How can a helical binder cover an oily patch while satisfying the exposed backbone and charged side chains around it? That is the problem posed by this site on the DksA C4-type domain-containing protein from Odoribacter splanchnicus. Burying hydrophobic surface pays, but a polar group stripped of water needs a new partner.

Target sequence: MNGKICALDEFKEFLKQLVESGRLEGTELGVAKLVLGKGYGVLSPEQMKVFDRMIDTNVIENCQRCGVPIPWEEMFIAIDNGGYCCYCQHMMEKIEKE

Starting 80-residue minibinder: SAEEANRLFEELRKTFADALEEARKKFPEDEYRRIEEAAGEILKVAGFAMLMFRVRPGLVSAKEAESALKNAIREIKALL

Modelled complex:
Amino acid sequence: MNGKICALDEFKEFLKQLVESGRLEGTELGVAKLVLGKGYGVLSPEQMKVFDRMIDTNVIENCQRCGVPIPWEEMFIAIDNGGYCCYCQHMMEKIEKE
Amino acid sequence: SAEEANRLFEELRKTFADALEEARKKFPEDEYRRIEEAAGEILKVAGFAMLMFRVRPGLVSAKEAESALKNAIREIKALL
Repeated sequence: MNGKICALDEFKEFLKQLVESGRLEGTELGVAKLVLGKGYGVLSPEQMKVFDRMIDTNVIENCQRCGVPIPWEEMFIAIDNGGYCCYCQHMMEKIEKE
Repeated sequence: SAEEANRLFEELRKTFADALEEARKKFPEDEYRRIEEAAGEILKVAGFAMLMFRVRPGLVSAKEAESALKNAIREIKALL
């Protein structure tokens, strides 16, 4: 059964989007690709520091407007829109038109 | 605790490396590859739990991470 894999798949998709976007370079890019292929547990201690810092720098934990946790499936869009979940982004677009 | 989860994660990684080194010495190539693949999957699952504990602690508790790590160590050793 693959019930636990859904959360991993969502994270992997986010990481793949980040890799494919061209936002990562050098060691960060290499480590991200390694995690995609073989998982987090294979990283050396130094590679973990690089990966953890990259996540900390790029991931938006909570929507800047409503404060709810941003799901992995919205994460790449949130990085591009300044830190908002899709609902708040939509609401802010409606306010702009008024 | 976070300290115990970190220690278990390091133990798991060492267990994984030691197990593959031992399996490479003891088994023919095709059996080694089966062990490597199985150990790799075990490490991925436990590594995911540890990663989620570090990134989103509300979703995975320290106790849940510890349990997943302990189970993974036991499972990898059982492959040999």

All structures and binding changes here are computed, and none is confirmed by measurement.

At the start, the binder's helix 2 lays F48, L51, M52 and V55 across a patch that includes target L8, F11, Y40 and W72. Binder R13, K44 and R56 hydrogen-bond to target backbone. Each variant mutates the incumbent, the best binder so far, and is judged against it.

## Variant 1

What happens when R13Y + G47A puts a ring on helix 1 and a methyl group on helix 2?

Predicted binding is weaker, so the starting design stays. Binder R13 originally hydrogen-bonds to the backbone of target G41 and L43 and rests on target M48, while binder G47 grazes target Y40 and G41. The variant cannot be placed reliably, leaving lost bonds and crowding as possibilities only.

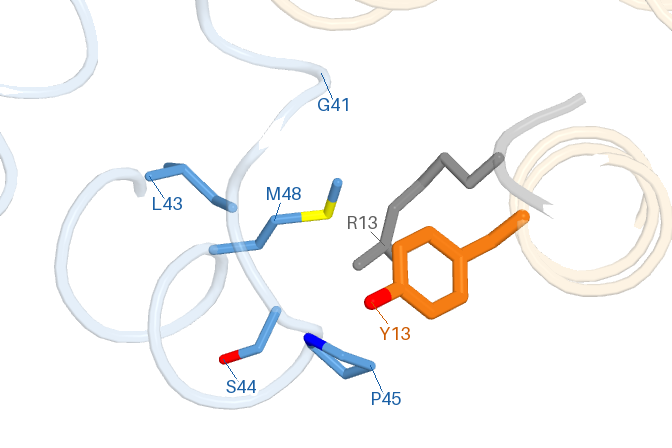
R13Y beside target G41, L43 and M48, with the old side chain gray, the new one orange and target residues blue. Only one of the repeated predictions is pictured each time, with dashes for its possible hydrogen bonds; the text counts only contacts that most of the models share.

## Variant 2

How do two methionines, F9M + L43M, fare?

The predicted effect is negative, and neither is kept. In the incumbent, F9 on helix 1 covers target Y40, G41 and M48, and L43 on helix 2 meets target G41. Flexible methionines may fit this surface less snugly, though there is no dependable structure to check.

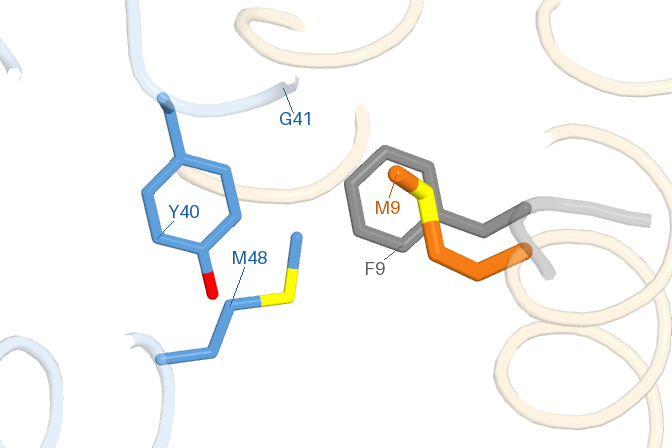
F9M with target Y40, G41 and M48.

## Variant 3

Does R13K + K70L make a difference?

Predicted binding is essentially unchanged, and the incumbent stands. Binder K13 only brushes target G41, L43 and M48, without arginine's hydrogen bonds. Position 70 on helix 3 makes no lasting contact either way. Elsewhere, binder E64 gains a salt bridge to target K4, and binder M52 leaves target W72. A long cationic side chain may suffice at 13, or the other changes may offset a loss.

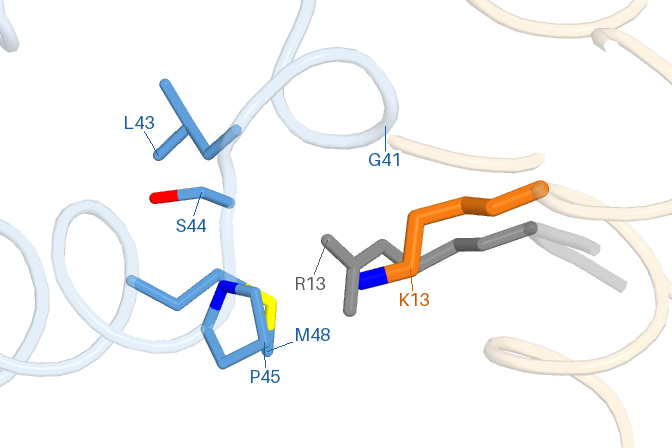
R13K near target G41, L43 and M48.

## Variant 4

What follows from F48L + R54E, both on helix 2?

The pair is predicted to impair binding severely and is dropped. It removes the binder ring lying on target A7 and L8, along with an arginine that hydrogen-bonds to target Y40 and pairs with target D52. Glutamate might repel that aspartate, but no trustworthy complex emerges, and the two effects cannot be separated.

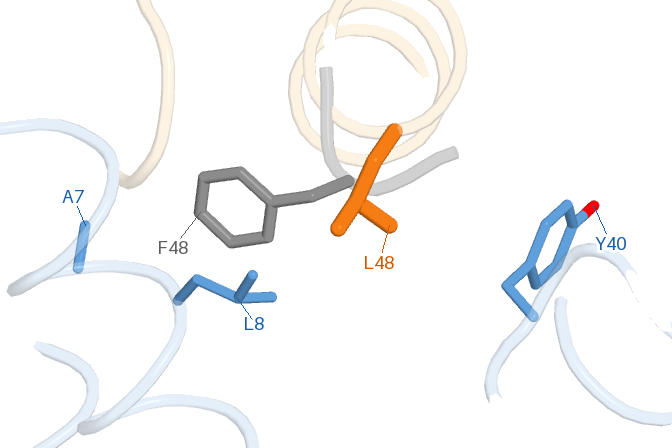
F48L with target A7, L8 and Y40.

## Variant 5

What does L59E do in the loop after helix 2?

Predicted binding is much stronger, and this variant becomes the incumbent. Leucine has no steady partner, whereas glutamate hydrogen-bonds to target W72, whose indole NH suits a carboxylate. Binder K44 also gains a bond to target L36's backbone and escapes the like charge of target K12. Binder M52 reaches target A7, while binder R54 loses its salt bridge. The benefit plausibly combines a new anchor with this resettling.

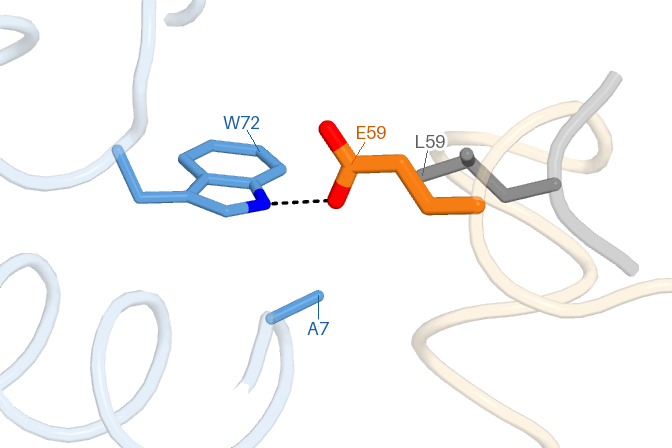
L59E with target A7 and W72.

## Variant 6

How does the interface respond to F16Y + K44F?

The modelled interface deteriorates, so both are discarded. Position 16 on helix 1 has no steady contact before or after. On helix 2, F44 lies against target L8, K12, K38 and G39, but forfeits lysine's bonds to the backbone of target L36 and G37. The added packing may not repay those bonds, although F16Y could also contribute.

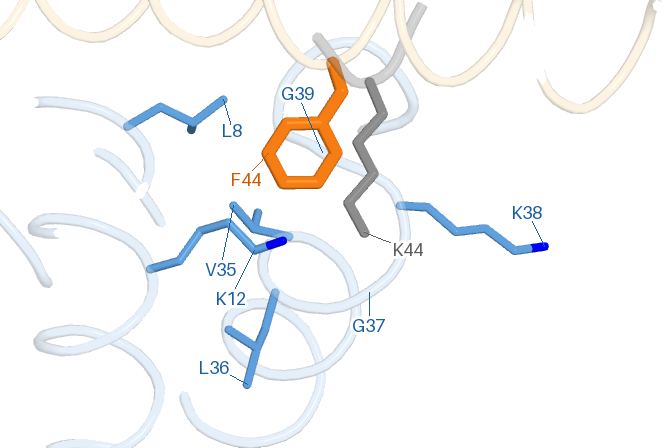
K44F among target L8, K12 and V35 through G39.

## Variant 7

What is the effect of V55H + A72G?

Predicted binding is improved, and both mutations are carried forward. On helix 2, valine touches target I55 and W72. Histidine keeps the I55 contact, gives up W72 and hydrogen-bonds to target D52 and D56. Position 72 on binder helix 3 remains out of steady contact. Matching imidazole to an acidic edge is the likelier explanation, though neither mutation is tested alone.

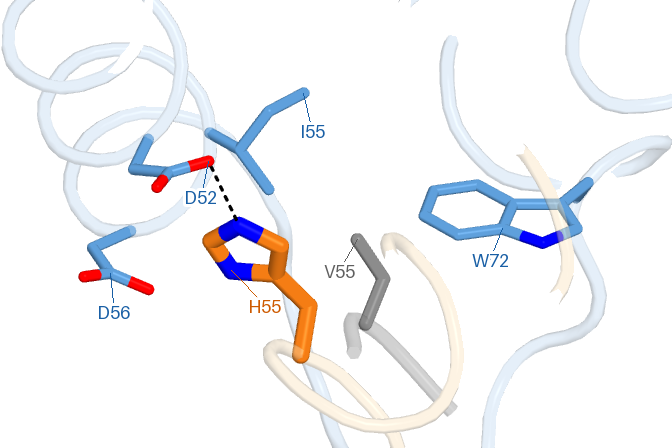
V55H with target D52, I55, D56 and W72.

## Variant 8

What does R13F do on its own?

Predicted binding is sharply reduced, and arginine stays. Its bonds to the backbone of target G41 and L43 give way to a glancing contact with target G41 and V42. A phenyl ring offers backbone carbonyls neither a donor nor a positive charge, which probably explains the loss.

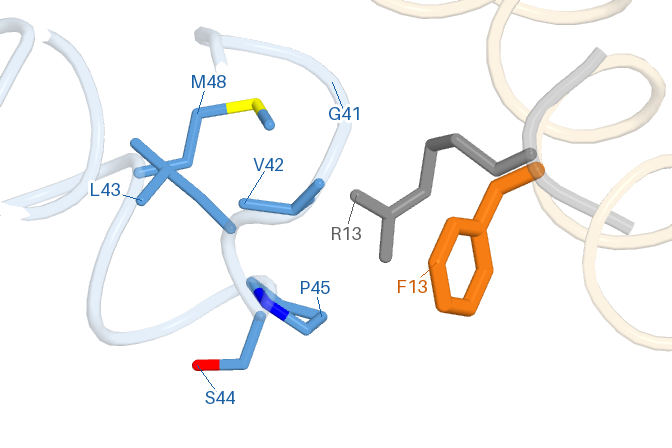
R13F beside target G41, V42 and L43.

## Variant 9

And R13I + A68L?

The predicted effect is strongly negative, leaving the incumbent in place. Binder I13 scarcely reaches target G41 and makes no backbone bonds. On helix 3, L68 settles against target M1, which alanine only skims, and binder R54 regains its salt bridge to target D52. These gains apparently cannot make up for a nonpolar residue at 13.

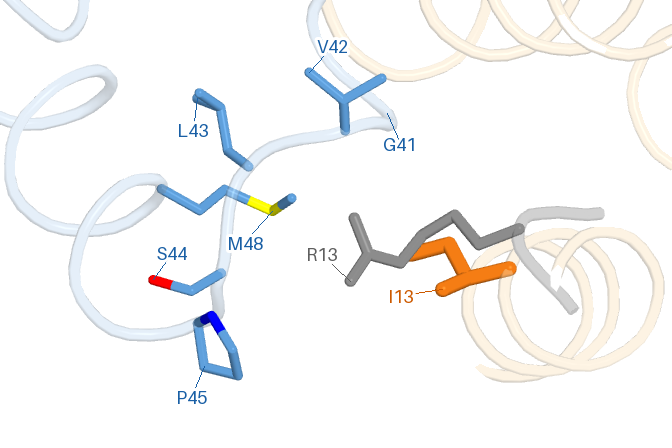
R13I beside target G41, V42 and L43.

## Variant 10

Where does D30E + G47S, on helix 2, lead?

Predicted binding is about the same, so neither is adopted. Position 30 has no regular target partner in either form. Where glycine grazes target Y40, serine presses against it and hydrogen-bonds to target G41's backbone. The new bond may merely repay the cost of taking a hydroxyl out of water.

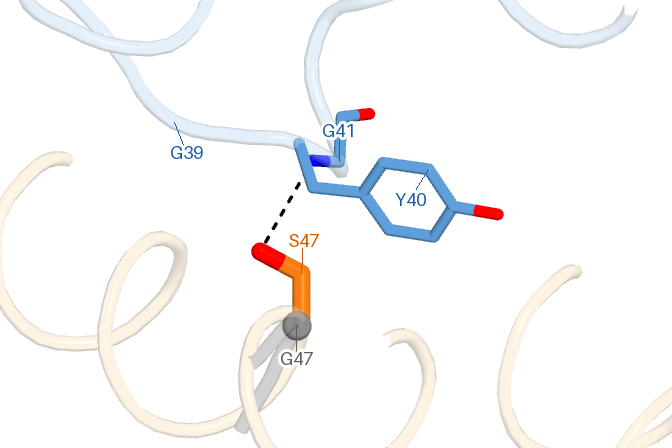
G47S with target G39, Y40 and G41.

## Variant 11

How does L43Y + R56D compare with the incumbent?

Predicted binding is far weaker, and the pair is set aside. Binder Y43 adds a backbone bond at target G41 and contact with target V42. In the loop, binder D56 hydrogen-bonds to target W72 but loses arginine's bond to target I70's backbone. Binder F48 and M52 shift too, leaving target F11 and W72 respectively. The lost loop bond and rearranged packing may outweigh the additions.

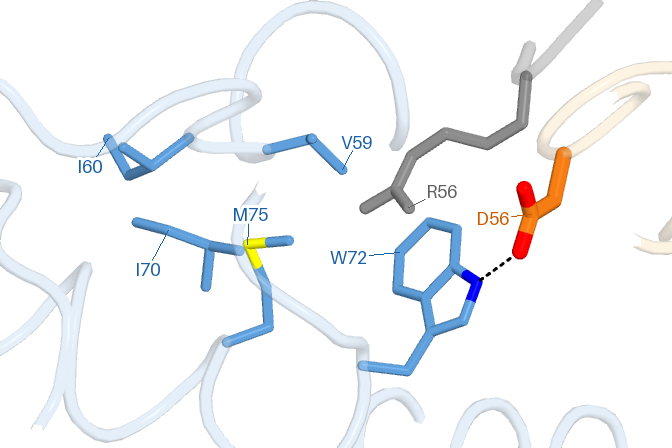
R56D with target I70, W72 and M75.

## Variant 12

What comes of L51Y, in the middle of the interface?

The modelled interface deteriorates badly, and leucine is retained. It nestles among target F11, Y40 and F51, an aromatic pocket that may be too tight or too nonpolar for tyrosine. That remains an inference, since the variant has no reliable placement.

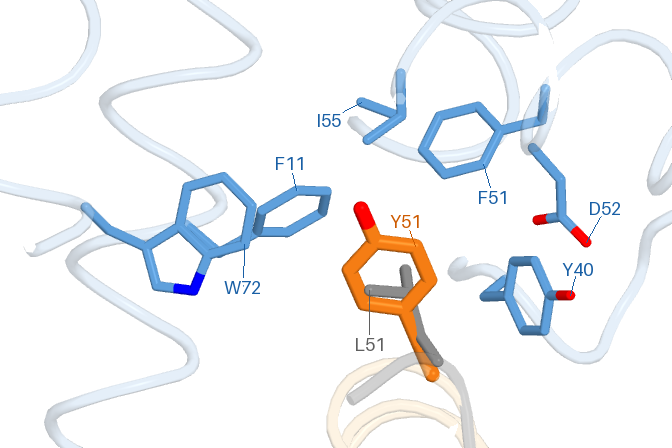
L51Y among target F11, Y40 and F51.

## Variant 13

Does the extra carbon of V45I matter?

Predicted binding is effectively unchanged, so valine remains. This helix 2 position trades packing against target I5 for a light touch on target L8, suggesting a peripheral role.

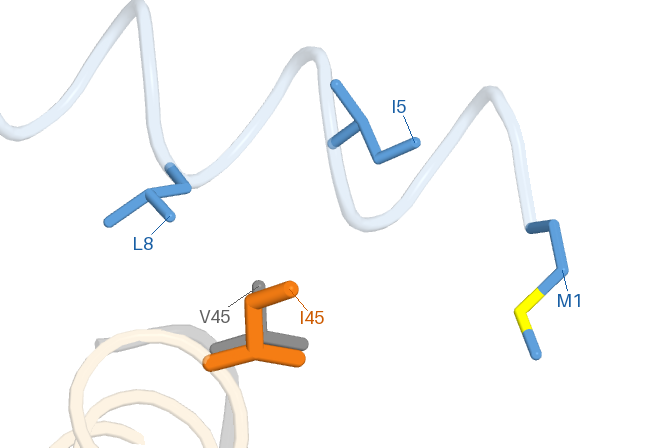
V45I near target M1, I5 and L8.

## Variant 14

What results from R13Y + L51P?

The combination is predicted to impair binding greatly and is not kept. No convincing bound arrangement is found. The mutations remove both the arginine bonded to target G41 and L43 and the leucine in the aromatic pocket. Proline, lacking a backbone NH, may also distort helix 2.

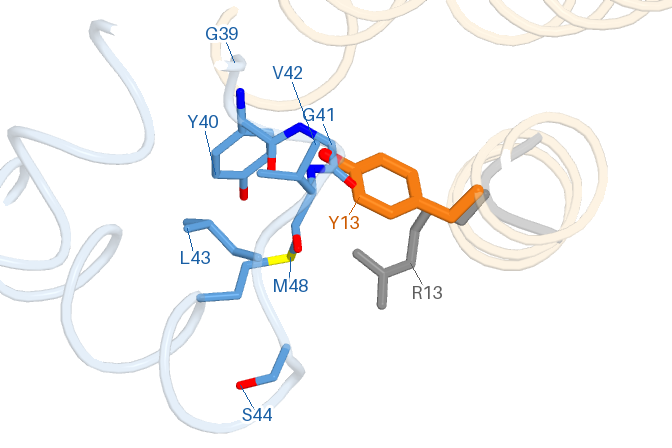
R13Y, with the variant laid onto the earlier design's pose, near target G41, L43 and M48.

## Variant 15

How do two glutamines, L43Q + R56Q, perform?

Predicted binding is greatly reduced, and the incumbent holds. Binder Q43 keeps leucine's contact with target G41 and bonds to the backbone of target K38 and G41. Binder Q56 exchanges the bond to target I70 for one to target W72. The parallel with variant 11 suggests that R56 matters, but both variants also change position 43.

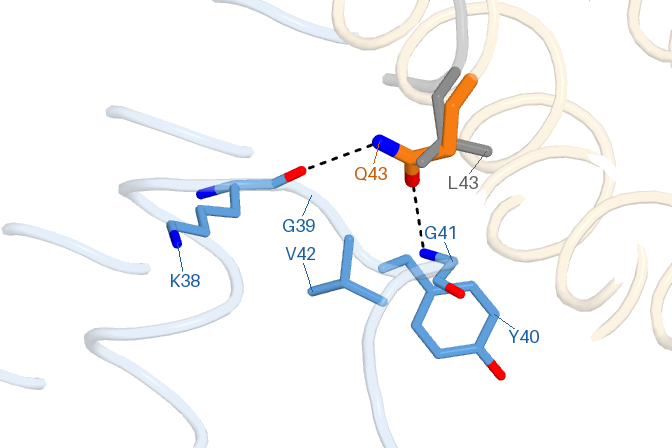
L43Q with target K38 through V42.

## Variant 16

What does K44Y + L51M bring?

The predicted effect is positive, making this the incumbent. Lysine sits near the like charge of target K12 and bonds to target G37's backbone. Tyrosine instead spreads over target L8, K12, L36, K38 and G39 and bonds to the backbone of target V35 and L36. Binder M51 keeps target F11 and Y40 but loses target F51. Comparison with K44F suggests that the hydroxyl matters, though the accompanying mutations differ and prevent firm credit.

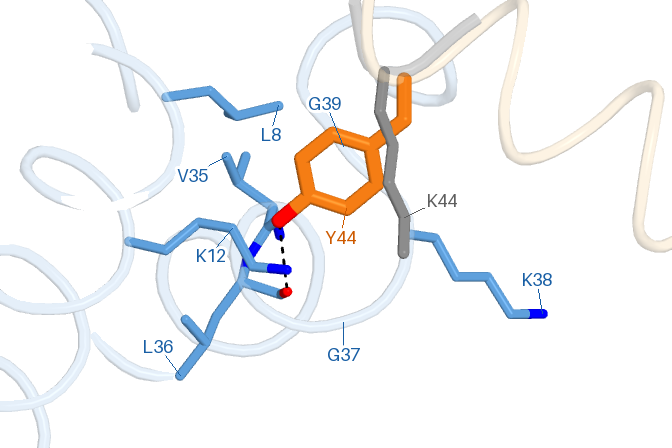
K44Y among target L8, K12 and V35 through G39.

## What the target wants

The best design carries K44Y + L51M + V55H + L59E + A72G. Its interface is confidently modelled, and its predicted binding is far stronger than the starting design's.

Final sequence: SAEEANRLFEELRKTFADALEEARKKFPEDEYRRIEEAAGEILYVAGFAMMMFRHRPGEVSAKEAESALKNGIREIKALL

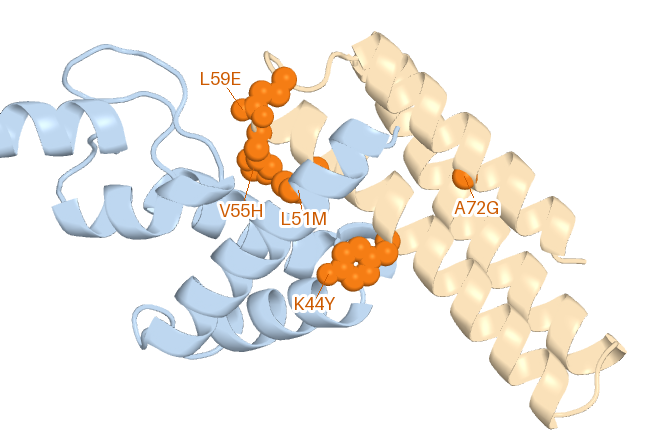
The final complex, with the target pale blue, the binder pale orange and side chains that differ from the start as orange spheres.

The predictions favor a hydrophobic centre: binder F48 on target A7, L8 and F11, leucine or methionine at binder 51 against target F11 and Y40, and binder M52 on target W72. Binder F9 and L43 cover the surface around target G41.

Around that centre, they favor matched polar groups. Binder R13, Y44 and R56 bond to target backbone, binder R54 to target Y40, and binder H55 to target D52 and D56. Glutamate at binder 59, facing target W72, is the only mutation predicted to help when made alone.

They disfavor hydrophobic or aromatic residues at binder 13, where lysine appears tolerated, and tyrosine at 51. Paired mutations also argue, less directly, against proline at 51, phenylalanine at 44, and the tested replacements of binder F9, L43, F48, R54 and R56. Extra hydrogen bonds do not guarantee better predicted binding, especially when existing contacts are given up to make them.